The binder covers a patch of the HMA domain-containing protein from Mycoplasmatota formed mainly by two helices and a loop. The helices offer leucine, alanine and methionine side chains among polar neighbours, while the loop carries a run of glutamates.

Target sequence: MATLIYRIGDIHCIGCINRITLALKSAGAINVDINFSTHIAKVLTEEEKPNSSMYLEAIVQTGYQVEYLTTIEEE

The binder is a nanobody (VHH) that starts as: QLQLVESGGGLVQAGGSMRLSCAASGFSPNAPMGWHRQAPGKQRELVAKIWLGHTYYDDSVKGRFTISRDNTKNTVYLQMNSLKVEDTAVYYCAANARLGGSVERYWGQGTQVTVSS

In silico complex, binder last:
């Protein structure tokens, strides 16, 4: 498993976080943590070497701007 | 009403090819779909995944396996080439669906692939 780190733009409500979380889980995320104050999303994936563009597209489909920051591979 | 039905498994000699199919009923054409496999005595592992044209492959199958989707038949395929004995497993189709406020994963019953030397 690996964790993808994204910065999401323009988050202003809890309902928005829920929509983004469900989109990421639909794409296969095991766990999603989105910090309302920093707009940082931590996405635990089922893939060992995840394609960051797949999960980025999941967030884009919800209507939010997003930037991939880094991947943290889990042992 | 949600259902996944795999087909196409069987016996094949090493170096051969085989194509698996997964017919999806009741799933959105935008639902992520994938193939997992479970060899005897091992955990089920992700093999390949497809979503909105994005694909993922496990390193053990890259260059040999191809996942594709036919939206007109709501069917996902796994083309397996250059098969090896270590590819022997039960192959399961998987798909995610939203039901209310949650996401649930659905599995097919599996299809046996046996690669002989």

Numbering is sequential along each chain and follows no antibody scheme. All structures and effects described here are computed, and none has been confirmed by experiment. Each variant mutates the reference, meaning the best design so far, and is compared with it.

## Variant 1: positions 49 and 105

With K49->Y + R105->H, predicted affinity is much lower. In the reference, K49 of CDR2 forms salt bridges with target E46 and E47, lies against M54, and hydrogen-bonds to Y55 and the A27 backbone. R105 of CDR3 also pairs with target E46. The variant has no reliable placement, plausibly because it withdraws positive charge from the acidic loop, though the mutations cannot be judged separately here.

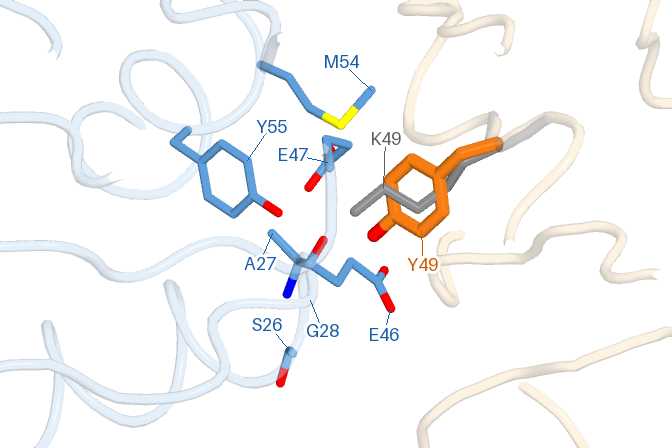
K49->Y is laid onto the reference pose near target A27, E46, E47, M54 and Y55, with the old side chain gray, the new one orange and target residues blue. These views use one predicted model apiece and draw its polar contacts as dashes; some don't hold up in repeat predictions, and the text doesn't count them.

## Variant 2: position 96

N96->S in CDR3 leaves predicted affinity about the same. The asparagine touches target S26 and hydrogen-bonds to the backbone of K25 and S26, whereas serine makes no lasting contact. Binder K49 also loses its bond to target A27, which binder W51 now touches. These backbone hydrogen bonds appear dispensable, but the reference stays unchanged.

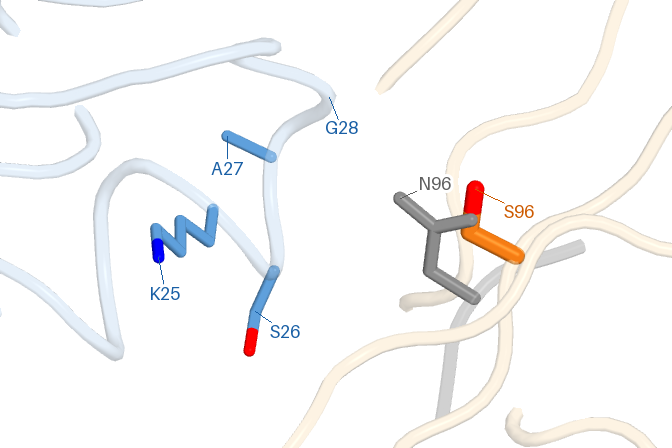
N96->S is shown beside target K25, S26, A27 and G28.

## Variant 3: position 101

The modelled interaction is essentially unchanged by G101->I, which is not kept. Both residues only graze target L22, so the added hydrophobic bulk in CDR3 seems to find little to cover. Elsewhere, binder H36 gains a hydrogen bond to target E46, while bonds to the backbone of target S26 and A27 disappear.

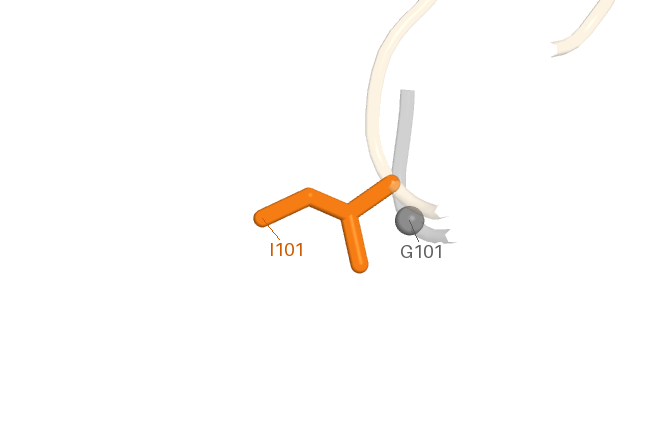
G101->I is shown with no target residue near enough to draw.

## Variant 4: positions 102 and 103

S102->Y + V103->K is predicted to bind far more weakly. In the reference CDR3, S102 merely brushes target L22, while V103 rests on target K25 and S26. No dependable complex emerges for the variant. Putting a lysine beside target K25 could cause repulsion, but the bulky tyrosine may contribute too.

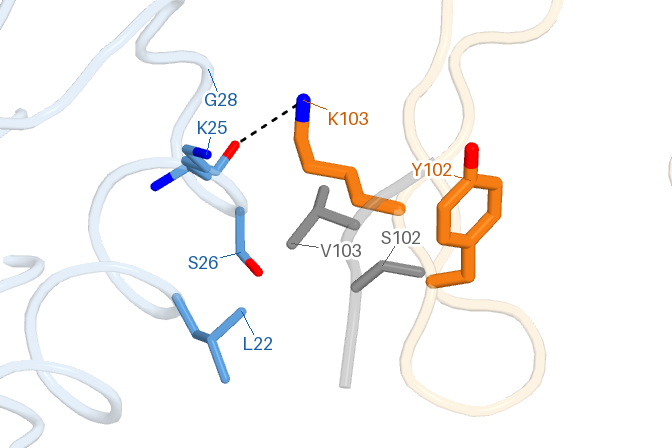
S102->Y + V103->K is shown with target L22, K25, S26 and G28.

## Variant 5: position 49

K49->S makes the modelled interaction much weaker, and the binder's position becomes uncertain. Serine is uncharged and probably too short to replace the lysine's links to target E46, E47, M54 and Y55. As a single mutation, it shows that losing this lysine is enough to undo the predicted complex.

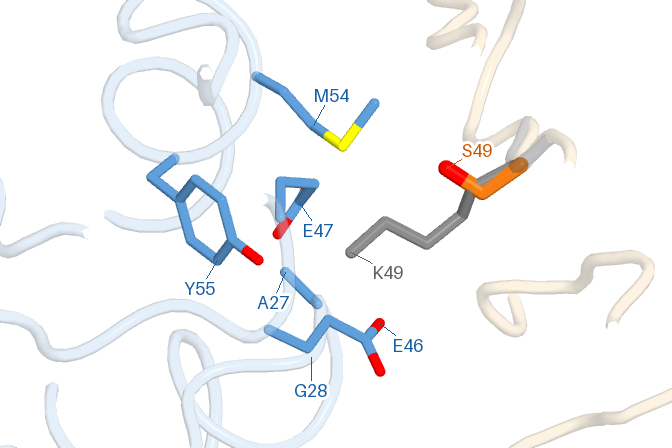
K49->S is overlaid on the reference pose among target A27, E46, E47, M54 and Y55.

## Variant 6: position 98

R98->E in CDR3 is predicted to bind about as tightly as the reference and is not adopted. Glutamate lies against target L22 just as arginine does. Tolerance of a charge reversal suggests that this contact uses the carbon stem of the side chain more than its tip.

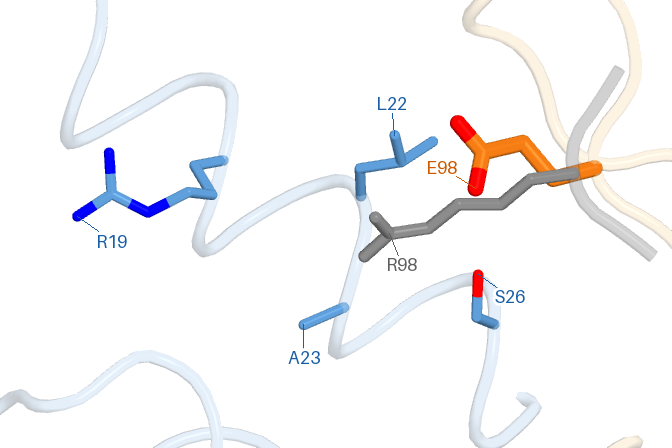
R98->E is shown near target R19, L22, A23 and S26.

## Variant 7: position 56

Predicted affinity is much lower with Y56->L in CDR2. The tyrosine rests against target E47, and with leucine the binder cannot be placed with confidence. A flat aromatic ring may fit this loop in a way that a branched aliphatic group cannot, although the lost hydroxyl could also matter.

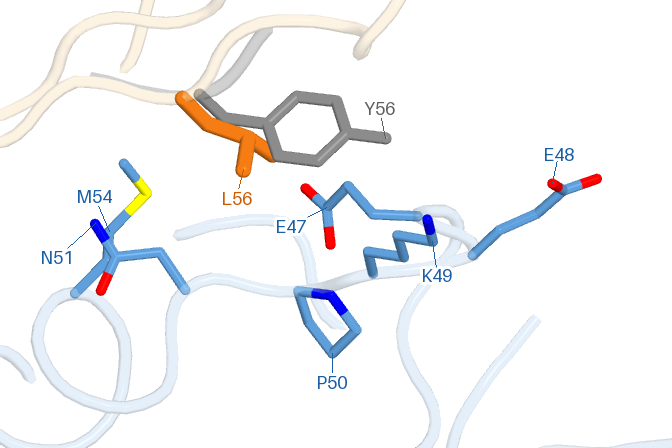
Y56->L is shown beside target residues E47 to N51 and M54.

## Variant 8: positions 55 and 103

With T55->I + V103->K, the modelled interaction gets far weaker and no trustworthy pose remains. T55 in CDR2 has only marginal contact with target N51 and M54, whereas binder V103 sits on target K25 and S26. Suspicion falls on V103->K because it is shared with variant 4, but neither variant isolates it.

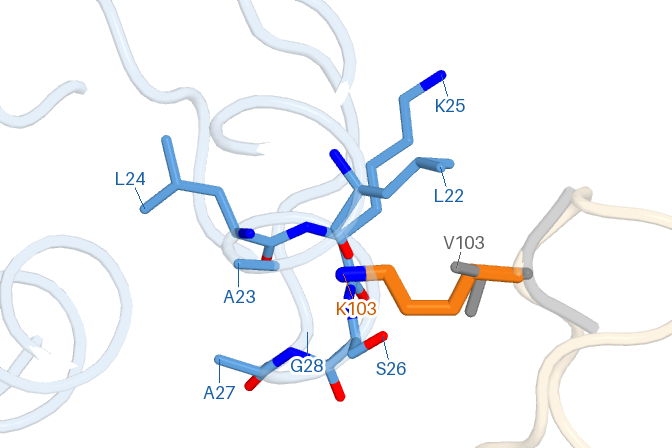
V103->K is laid onto the reference pose beside target residues L22 to G28.

## Variant 9: positions 49 and 52

K49->N + L52->Y is predicted to bind much more weakly, with no settled arrangement on the target. Asparagine cannot form the lysine's salt bridges with target E46 and E47, while L52 in CDR2 only skims target E57 and Q61 to begin with. Given variant 5, loss of the lysine is a sufficient explanation, leaving the tyrosine's effect unknown.

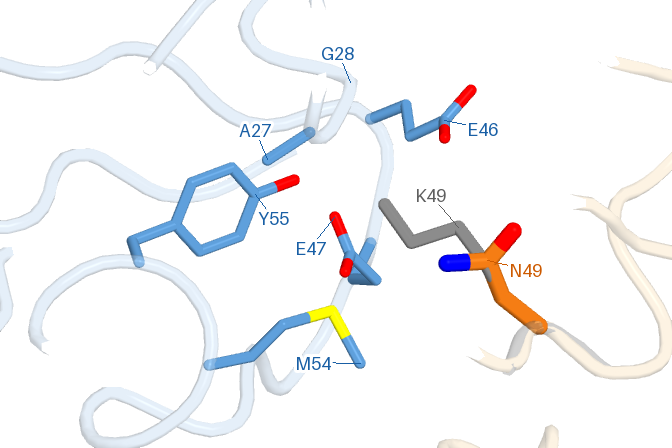
K49->N is overlaid on the reference pose near target A27, E46, E47, M54 and Y55.

## Variant 10: position 54

H54->D in CDR2 gives far lower predicted affinity. The histidine lies on target S53 and M54, but the aspartate variant lacks a reliable pose. One possible cause is a negative charge placed close to target E57 on the same helix. Another is the cost of stripping water from a carboxylate.

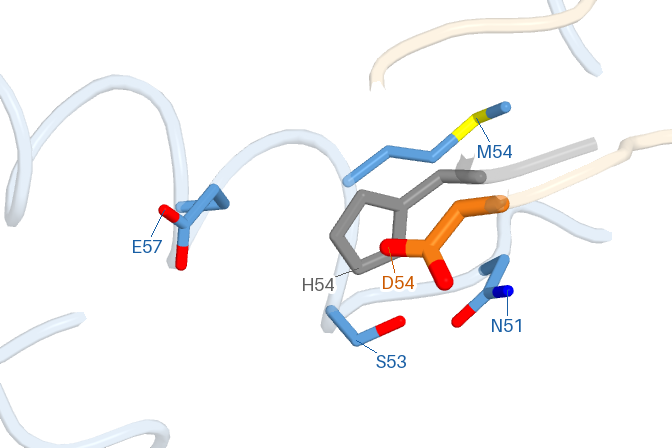
H54->D is shown with target N51, S53, M54 and E57.

## Variant 11: position 105

The modelled interaction gets much weaker with R105->L, and the complex is no longer well defined. Leucine cannot replace the arginine's salt bridge to target E46. Together with variant 5, this suggests that the acidic loop needs positive partners from both CDR2 and CDR3.

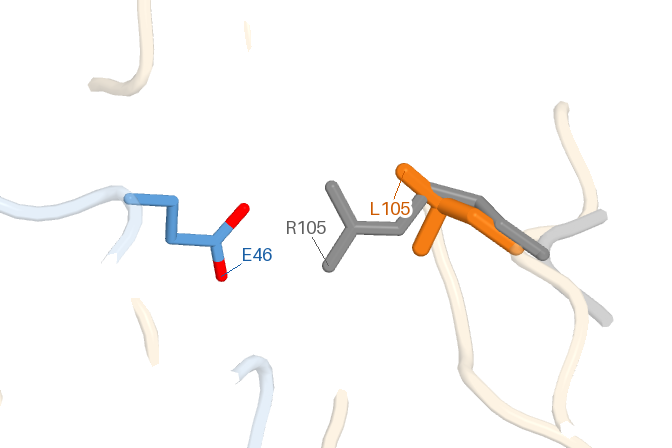
R105->L is laid onto the reference pose next to target E46.

## Variant 12: position 55

T55->E is predicted to bind more tightly and becomes the reference. Threonine brushes target N51 and M54, and glutamate only brushes M54, so direct contacts do not explain the gain. The effect may be indirect, since binder W51 now reaches target Q61 and binder V103 reaches target L22.

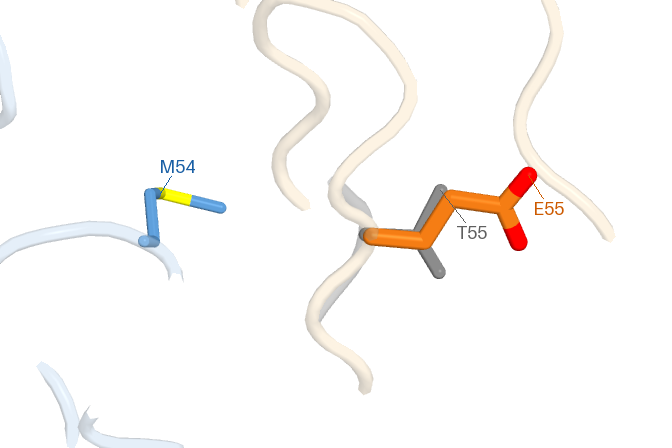
T55->E is shown beside target M54.

## Variant 13: positions 98 and 105

Predicted affinity is lower with R98->K + R105->K. The lysines preserve, respectively, the contact with target L22 and the salt bridge to target E46. However, binder W51 and L52 lose their contact with target Q61, and binder K49 loses its bond to target A27. Since position 98 tolerates glutamate, arginine's reach or shape at 105 may be what is missed, though the pair does not establish this.

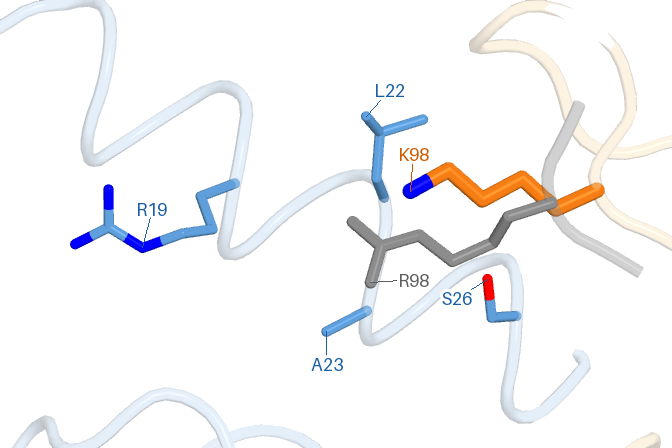
R98->K is shown near target R19, L22, A23 and S26.

## Variant 14: position 51

W51->Y in CDR2 makes the modelled interaction much stronger and joins T55->E in the reference. Tryptophan covers target M54, E57, A58 and Q61, whereas tyrosine sits against A27 and M54. Binder L52 now meets target E57, and binder E55 gains a backbone hydrogen bond with target N51, while binder L46 and N96 give up some contact. The smaller ring may let CDR2 settle more favorably, even though it touches less of the helix itself.

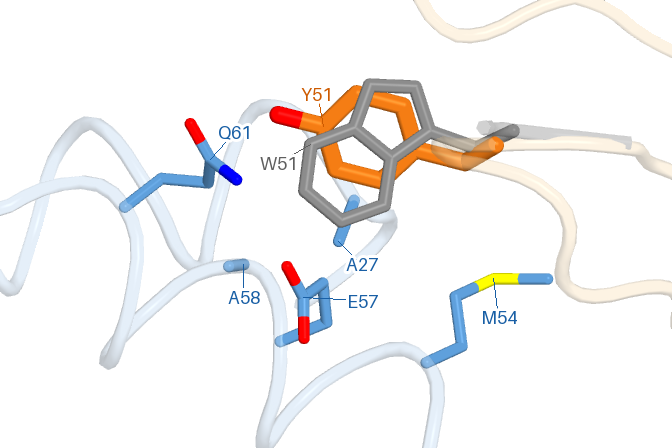
W51->Y is shown among target A27, M54, E57, A58 and Q61.

## Variant 15: position 102

S102->R has no appreciable effect on predicted affinity and is not carried forward. Like serine, arginine scarcely reaches target L22 and probably stays largely in solvent. Room for a large residue here adds to the suspicion on V103->K in variant 4.

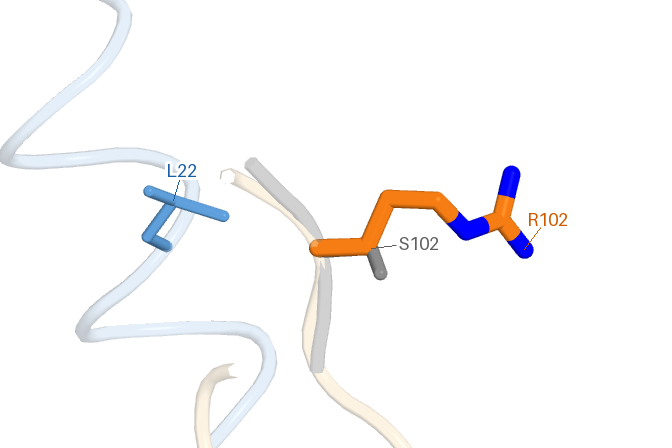
S102->R is shown next to target L22.

## Variant 16: position 54

With H54->A, the modelled interaction holds about steady, and the reference keeps its histidine. That histidine touches target S53, M54 and E57, while alanine retains only M54. The ring thus seems optional, and the large loss with H54->D more likely reflects the aspartate itself, although that variant has an earlier reference.

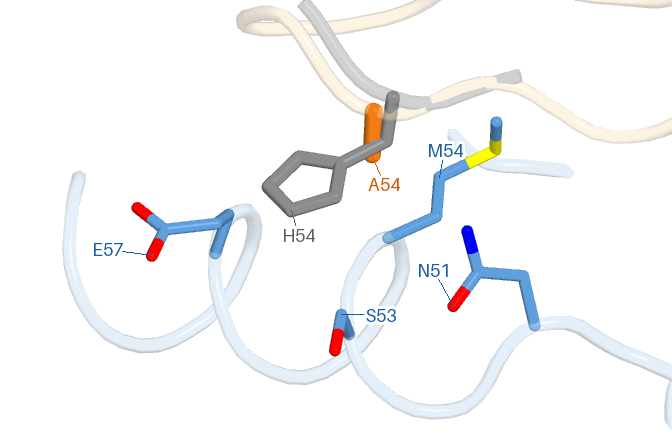
H54->A is shown with target N51, S53, M54 and E57.

## Variant 17: positions 49 and 51

K49->H + Y51->V is predicted to bind far more weakly and yields no credible placement. Histidine, shorter and mostly neutral, is unlikely to sustain the lysine's salt bridges to target E46 and E47. Valine removes the ring that lies on target A27 and M54. Either change could contribute.

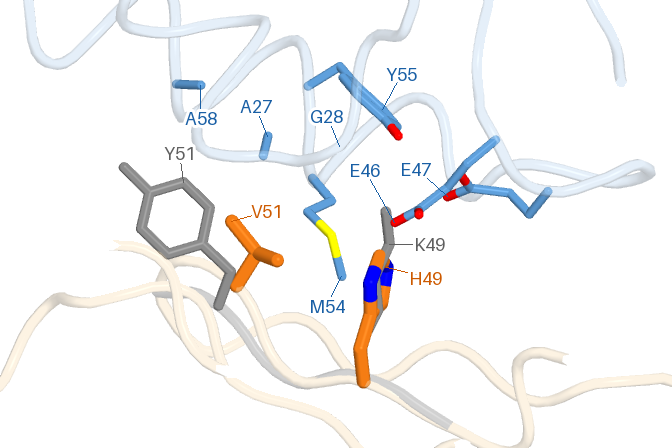
K49->H + Y51->V is overlaid on the reference pose near target A27, E46, E47, M54, Y55 and A58.

## Variant 18: positions 52 and 101

Predicted affinity is higher with L52->Y + G101->F, and both mutations are kept. Y52 preserves the leucine's contacts with target E57 and Q61 and adds a hydrogen bond to Q61. Nearby, binder Y51 shifts from target A27 to E57, and binder H54 gains a hydrogen bond to target S53. Binder F101, like glycine, hardly meets target L22. The contacts point to the tyrosine as the likelier source, but neither mutation is tested alone.

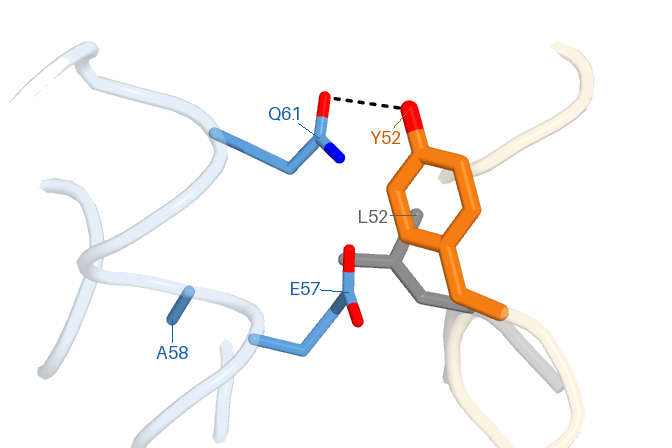
L52->Y is shown beside target E57, A58 and Q61.

## What the target favors

The best design carries W51->Y + L52->Y + T55->E + G101->F. Its interface is modelled with confidence, and it is predicted to bind much more tightly than the starting nanobody.

Final sequence: QLQLVESGGGLVQAGGSMRLSCAASGFSPNAPMGWHRQAPGKQRELVAKIYYGHEYYDDSVKGRFTISRDNTKNTVYLQMNSLKVEDTAVYYCAANARLGFSVERYWGQGTQVTVSS

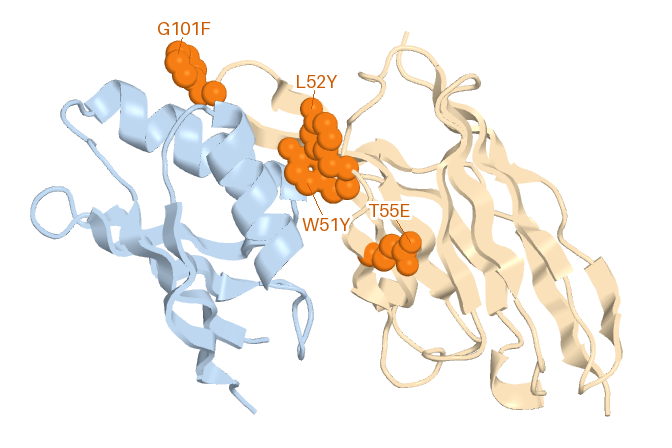
The whole final complex is shown with the target pale blue, the binder pale orange and the side chains that differ from the start as orange spheres.

The predictions favor long, positive side chains facing the target's acidic loop: binder K49 against target E46 and E47, and binder R105 against target E46. Alongside them, binder Y56 rests on target E47 and is strongly preferred to leucine.

On the target helix bearing M54, E57 and Q61, fit appears to count for more than size. Tyrosine is much better than tryptophan at binder position 51, and a tyrosine at 52 that can hydrogen-bond to target Q61 belongs to a favorable pair of mutations. Glutamate is preferred to threonine at binder position 55, for reasons the contacts leave unclear.

The predictions argue against replacing binder K49, R105 or Y56, and against aspartate at 54, where histidine and alanine both serve. Binder V103 is best left small and nonpolar beside target K25, though the evidence against lysine there comes only from paired mutations. Binder positions 96, 98, 101 and 102 each accept a single substitution with little predicted change, and appear to offer the most freedom.